# Mutating a nanobody against a Pseudomonas DUF922 protein

The target is a DUF922 domain-containing protein from Pseudomonas.

Target sequence: MRGIWLLLALTPLALAAEPVSSTVREQHYLVYGRTIEEIRRSIGERSPVRNAHSAFGGATETHYSASYRLVPVAETQCLLKDAAVKAESVVTLPQLAPGTLPPAVSAEWRRYYLALRAHEYQHVESARASARVAQQWLAGLQLSGPCHAARPRVRAAIEARIRMLDERDRLLDSMTDHGRSQGAELDLRIR

Starting nanobody, numbered sequentially: QVQLQESGGGLVQAGGSLRLSCAASGTDFSKYADGWYRQAPGKQREWVAGIIDEDYIMYADFVKGRFTISRDNAKNTVFLQMNSLKPEDTAVYYCNRVRYGKPARDSPWGKGTQVTVSS

The two are predicted to dock like this:
């Protein structure tokens, strides 16, 4: 006699909708100049944010992490509980050293800084949204078999999910040219 | 070689709606994002909206709740639904498909589609 096993999947408790942990820390590096060209050059010289050929005005670096608990509910049944995903972001921005500036230069610096900061905080908001979606995904994860067999599969699934989140963060910069298409570029025509 | 063709632009009165389409062909990579951009005369091209998948959609602040980006993967087509249009939305609109590790400015651009919003 073939038994038909009807597995009733219980929806996760309301805990899967709990707020995601997201922290932000700002840090700054000093730049100098009395003209837009001098300030741009100072960013190029002093920015800690760079690749092999370019320096960038700012960056947001996000570390994602997940926590959970595996609870055996039968010999071959495991539940994942207490799912949480957090995002820890560090925003790096330039700070113009104090000094008297021509009014047009001061105004352009403020415009640029606000556009750059808005772009970097778009990464922060994206990271919060990504962590929330990842937490919901983790909380809804259906496991088969005993917990000891599920544990390495859950670990691998989380690692793959985190790589996806890192890729999304990099694509945001690719689409916006590190915020330049959102106004985060100094206007060298201003004197 | 990705090829992009924008369509759906035109003349519309303020408060009206338009739906832009972007047909993409020749994509030879699996990880990408699609974006909409616009350029008014004498201004720099600016980012409007982006989509990576159904879960990761982004908008510029100036289009707040008025525009919706979507993608039909079966037709390889990206859409921009534009509602509550304003005269300041007048521009040539471009789409771009950006792959991992290559910025949008280095990717091929289409000819764009003109959107004109009259007051």
């Amino acid at each position: 006699m073939r038994g038909i096993w009807l597995l009733l999947a219980l929806t996760p408790l309301a805990l899967a909708a709990e707020p995601v942990s997201s922290t932000v820390r700002e840090q700054h590096y000093l730049v100098y100049g009395r003209t837009i060209e001098e300030i741009r050059r100072s960013i190029g010289e002093r920015s800690p944010v760079r690749n092999a050929h370019s320096a960038f005005g700012g960056a947001t670096e996000t570390h994602y992490s997940a926590s959970y608990r595996l609870v055996p509910v039968a010999e071959t049944q495991c539940l994942l509980k207490d799912a949480a995903v957090k995002a820890e972001s560090v925003v790096t921005l330039p700070q113009l050293a104090p000094g008297t500036l021509p009014p047009a230069v001061s105004a352009e610096w403020r415009r640029y800084y606000l556009a750059l900061r808005a772009h970097e905080y778009q990464h922060v908001e994206s990271a919060r949204a990504s962590a929330r979606v990842a937490q919901q995904w983790l909380a809804g994860l259906q496991l088969s078999g005993p917990c000891h067999a599920a544990r390495p599969r859950v670990r691998a699934a989380i690692e793959a999910r985190i790589r996806m989140l890192d890729e999304r963060d990099r694509l945001l910069d690719s689409m916006t040219d590190h915020g330049r298409s959102q106004g985060a570029e100094l206007d060298l025509r201003i004197r | 070689q990705v090829q992009l063709q924008e369509s759906g632009g035109g003349l519309v009165q303020a408060g009206g709606s338009l739906r832009l389409s972007c047909a993409a062909s020749g994509t030879d990579f699996s990880k990408y994002a699609d974006g909409w951009y616009r350029q008014a005369p004498g201004k720099q091209r600016e980012w409007v909206a982006g989509i990576i998948d159904e879960d990761y959609i982004m908008y510029a602040d100036f289009v707040k709740g008025r525009f919706t980006i979507s993608r039909d993967n079966a037709k390889n087509t990206v859409f921009l639904q534009m509602n509550s249009l304003k005269p300041e939305d007048t521009a040539v609109y471009y789409c771009n498909r950006v792959r991992y590790g290559k910025p949008a400015r280095d990717s091929p651009w289409g000819k764009g589609t003109q959107v004109t919003v009259s007051s």

All structures and effects on binding described here are computed, and none has been tested experimentally.

## CDR2 and CDR3

Binder Ile52, in CDR2, packs against target Arg168 and Leu171. Is Ile52→Thr worth synthesizing for tighter binding?

Result: No, it is predicted to bind worse. Threonine makes no lasting contact, and the binder's Lys31 and Asp53 lose their salt bridges, despite new contacts elsewhere. A shorter, polar side chain probably cannot cover this greasy patch.

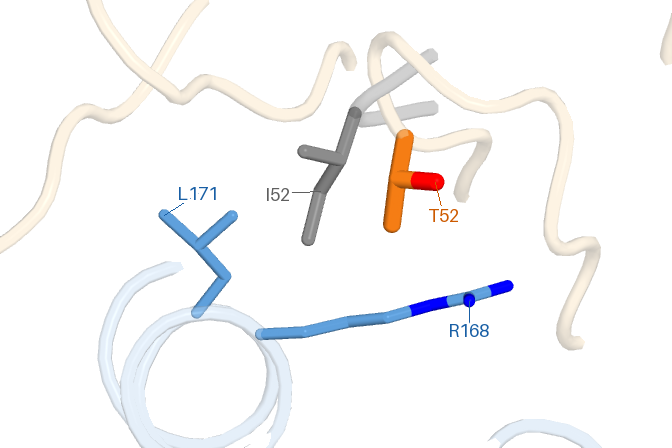
Ile52→Thr near target Arg168 and Leu171, with the old side chain gray, the new one orange and target residues blue. In every panel, a dashed line is a polar contact in that particular model; a bond that most other predictions lack is treated as absent in the text.

Binder Gly101, in CDR3, only grazes target Ser174. Should Gly101→Asn bind worse than the running best?

Result: No, predicted binding is about the same. Asparagine also just grazes Ser174, so the added amide apparently finds no useful partner.

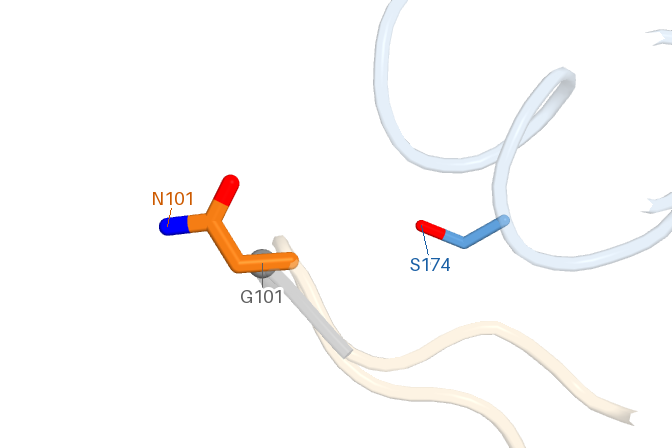
Gly101→Asn beside target Ser174.

Binder Tyr59, in CDR2, brushes target Gln122. Does Tyr59→Asn enhance binding?

Result: No, modelled binding is essentially unaltered. Asparagine keeps the same faint contact, suggesting that the ring contributes little.

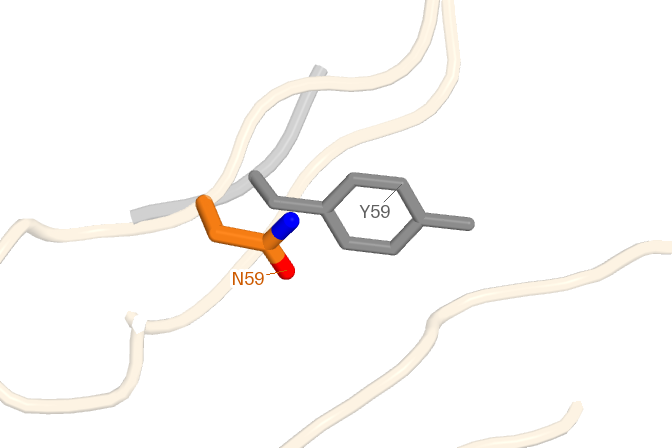
Tyr59→Asn, with no target residue close enough to draw.

Binder Tyr56, in CDR2, hydrogen-bonds to target Ser126 and packs against it and Arg168. Is Tyr56→Asp worth making?

Result: No, it is expected to bind worse. Aspartate keeps a hydrogen bond to Ser126 and adds a salt bridge to Arg168, but no longer packs on Ser126. The broad ring seems to be worth more than the charge pair.

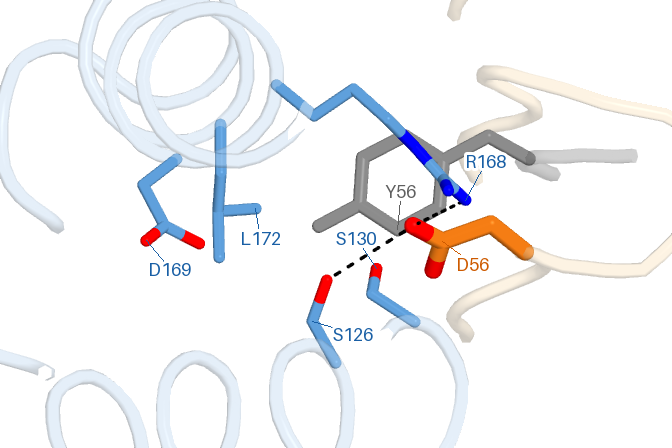
Tyr56→Asp among target Ser126, Ser130, Arg168, Asp169 and Leu172.

Binder Arg105, in CDR3, packs and forms a salt bridge with target Asp177, while lying near the like-charged Arg180. Should Arg105→Phe weaken binding?

Result: Yes, it is predicted to be worse than the running best. Phenylalanine only skims target Ser174, Met175 and Asp177, and binder Ala104 loses its backbone hydrogen bond to Ser174. Those polar losses probably outweigh any relief from repulsion.

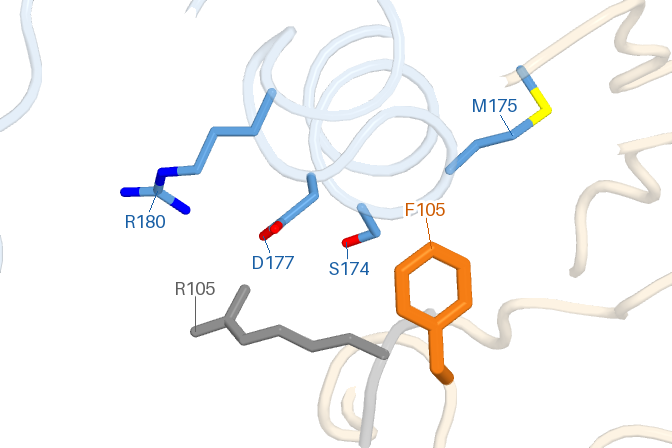
Arg105→Phe near target Ser174, Met175, Asp177 and Arg180.

## Around target Met175, Leu171, Ser174 and Gln122

Binder Gly50, in CDR2, lightly touches target Met175. Does Gly50→Ala enhance binding?

Result: No, it greatly reduces predicted binding. Alanine touches Met175 just as lightly, and binder Lys31 loses its salt bridge to target Glu167. The contacts do not explain so large a drop; perhaps the site needs glycine's small size or backbone freedom.

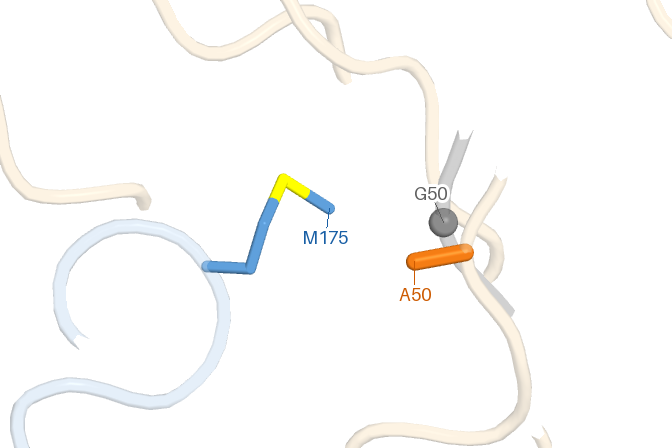
Gly50→Ala beside target Met175.

Binder Arg99, in CDR3, makes glancing contact with target Leu171 and Ser174. Is Arg99→Thr worth synthesizing?

Result: Probably not; predicted binding looks unchanged. Threonine is equally marginal. Elsewhere, binder Asp55 gains packing on target Val133, while the binder's Lys31 salt bridge and Tyr100 hydrogen bond disappear, with no evident net cost.

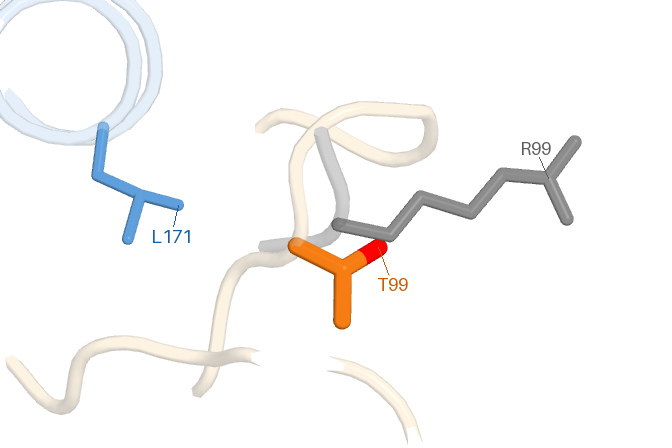
Arg99→Thr near target Leu171.

At the same position, again replacing an arginine that grazes target Leu171 and Ser174, should Arg99→Lys bind worse?

Result: No, it is computed to bind about as well as the running best. Lysine makes the same faint contacts. With threonine also tolerated, neither length nor charge appears important here.

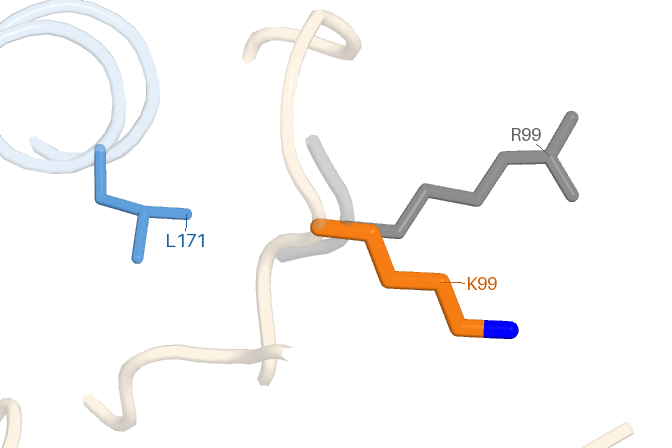
Arg99→Lys near target Leu171.

Binder Tyr32, in CDR1, just reaches target Leu171. Does Tyr32→Trp strengthen binding?

Result: No, expected binding stays about level. Tryptophan makes no consistent contact, so its larger ring presumably adds no buried surface. Binder Lys31 again loses its salt bridge without an apparent penalty.

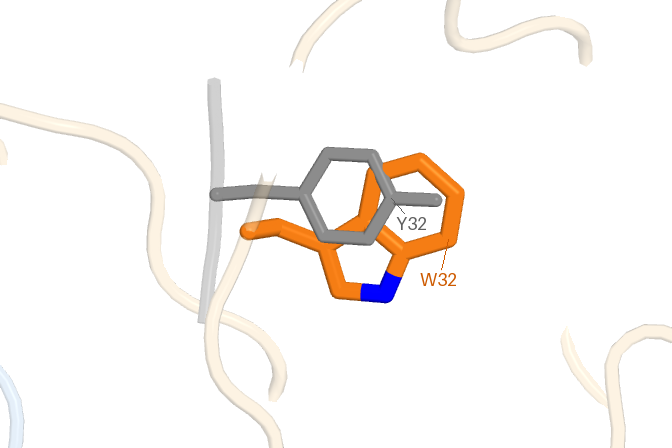
Tyr32→Trp, with no target residue near enough to show.

Binder Pro103, in CDR3, skims target Ser174 and Asp177. Is Pro103→Gln worth making for tighter binding?

Result: Probably not; modelled binding is much the same. Glutamine packs on Ser174 and the backbone of binder Lys102 hydrogen-bonds to it, but binder Asp53 loses its salt bridge to target Arg168. The gains and losses may cancel.

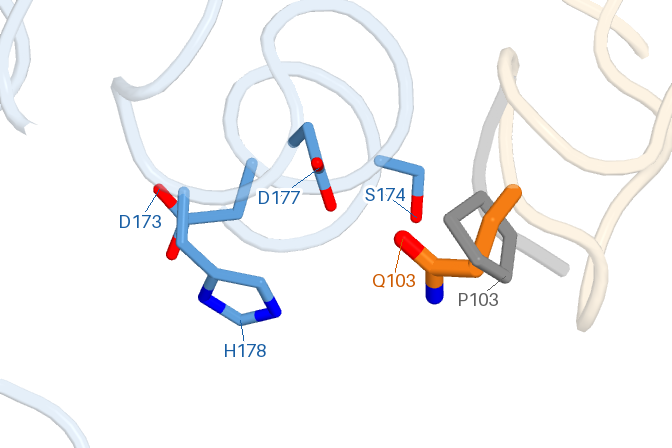
Pro103→Gln near target Asp173, Ser174, Asp177 and His178.

Binder Tyr59 still only brushes target Gln122. Should Tyr59→Val bind worse than the running best?

Result: No, the prediction is about the same. Valine has no stable contact with the target. Like the asparagine variant, this suggests that position 59 carries little of the interface.

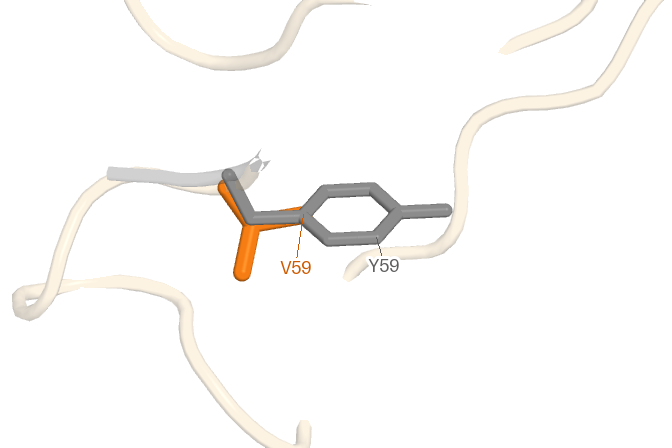
Tyr59→Val, with no target residue within drawing range.

## CDR3 along target residues 164 to 175

Binder Val98 packs against target Ser174 and Met175. Does Val98→Phe enhance binding?

Result: Yes, it enhances predicted binding and becomes the running best. Phenylalanine packs on the same residues, probably covering the methionine more fully. The surroundings shift too: binder Tyr100 gains packing on target Glu167 and Leu171, binder Lys31 trades its salt bridge for packing on target Met164, and the binder's Ala33 and Trp47 shed some contact.

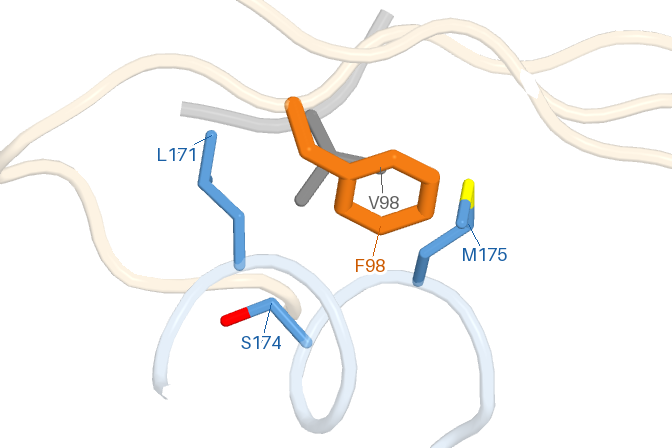
Val98→Phe against target Leu171, Ser174 and Met175.

With Phe98 carried forward, binder Tyr100 packs on target Met164, Glu167 and Leu171. Is Tyr100→Ala worth synthesizing?

Result: Yes, likely worth it: predicted binding improves, making this the running best. Alanine only grazes Glu167 and Leu171, while binder Ala33 regains its packing on target Met175. The contacts do not fully explain the gain, though removing the ring may let the loops settle more comfortably.

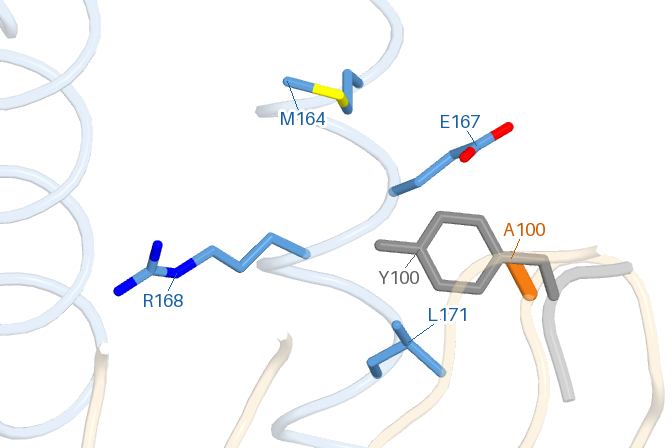
Tyr100→Ala near target Met164, Glu167, Arg168 and Leu171.

## CDR2 and CDR1

In the design carrying Phe98 and Ala100, binder Ile52 packs on target Arg168, Leu171, Leu172 and Met175. Should Ile52→Thr bind worse in this setting?

Result: Yes, it is predicted to be far worse than the running best. Threonine again makes no lasting contact. Binder Ala33 loses its packing on Leu171 and binder Asp55 its salt bridge to Arg168. The penalty is probably larger than before because isoleucine now fills a wider hydrophobic patch.

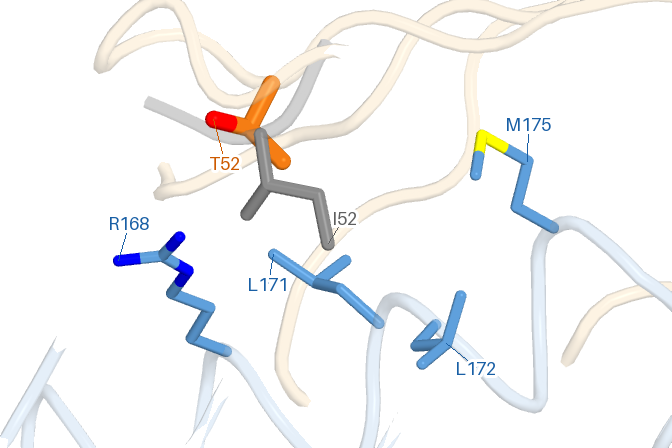
Ile52→Thr facing target Arg168, Leu171, Leu172 and Met175.

Binder Gly35, in CDR1, makes slight contact with target Met175. Does Gly35→Arg enhance binding?

Result: No, predicted binding is far worse. The variant yields no reliable bound arrangement, so its contacts are unknown. A long, charged side chain plausibly has no room next to the methionine.

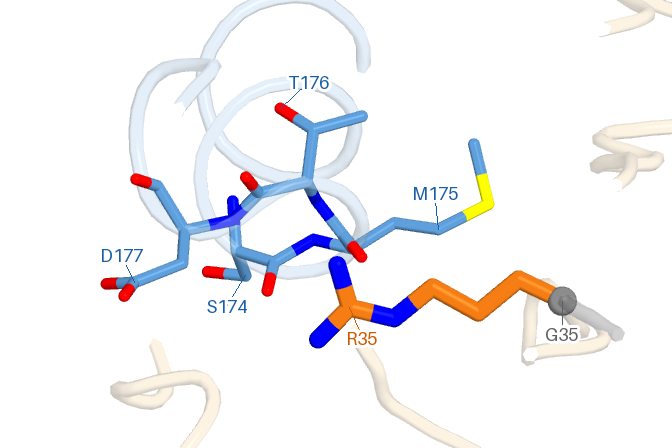
Gly35→Arg laid onto the earlier design's pose, near target Ser174, Met175, Thr176 and Asp177.

Binder Lys31, in CDR1, now packs on target Met164. Is Lys31→Arg worth making?

Result: Yes, it is expected to bind better and becomes the running best. Arginine hydrogen-bonds to the backbone of Met164 and packs on both Met164 and target Glu167, while the backbone of binder Gly101 gains a hydrogen bond to Glu167. The flat guanidinium group probably helps by offering packing surface and hydrogen-bond donors together.

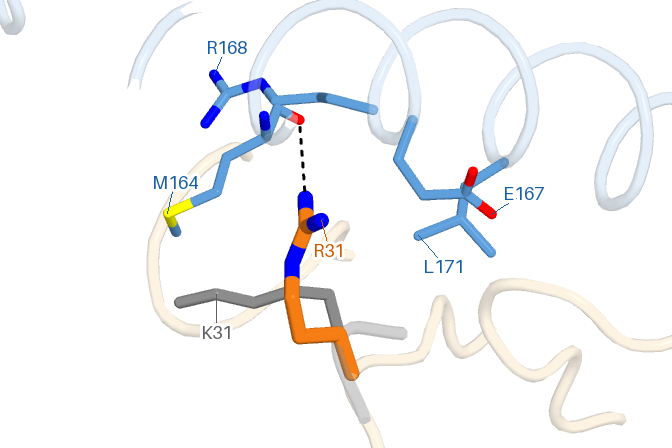
Lys31→Arg near target Met164, Glu167, Arg168 and Leu171.

## The whole interface

The best design overall carries Lys31→Arg/Val98→Phe/Tyr100→Ala. It is predicted to bind far better than the starting nanobody, and its modelled interface is a confident one.

Final sequence: QVQLQESGGGLVQAGGSLRLSCAASGTDFSRYADGWYRQAPGKQREWVAGIIDEDYIMYADFVKGRFTISRDNAKNTVFLQMNSLKPEDTAVYYCNRFRAGKPARDSPWGKGTQVTVSS

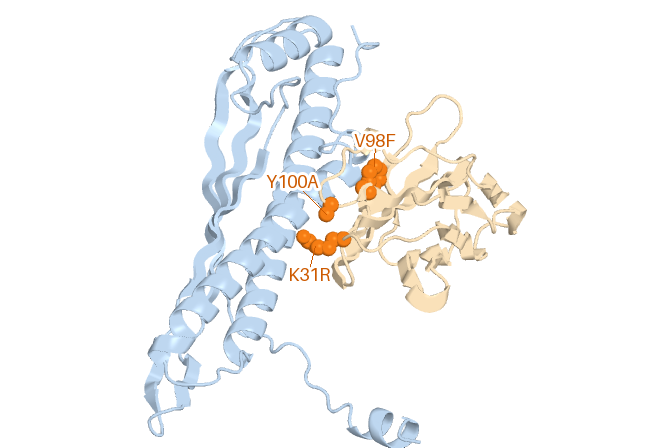
The final complex, with the target pale blue, the binder pale orange and the mutated side chains as orange spheres.

The predictions favor nonpolar cover for the helical patch formed by target Leu171, Leu172 and Met175. The binder supplies it with isoleucine at 52 and phenylalanine at 98, supported by Ala33, Met58 and the framework residues Tyr37 and Trp47, none of those supporting residues having been varied.

Around that patch, the predictions favor binder Tyr56 against target Ser126 and Arg168, binder Arg31 against target Met164 and Glu167, and alanine over tyrosine at binder position 100 once Phe98 is present. Binder Arg105 is preferred to phenylalanine, although that comparison comes from the starting design and its salt bridge is not among the final contacts. Binder positions 32, 59, 99, 101 and 103 tolerate the substitutions tried, with no predicted gain.

The changes to avoid, on these predictions, are enlarging binder Gly35 or Gly50 beside target Met175, making binder position 52 small and polar, and trading the ring of binder Tyr56 for a salt bridge.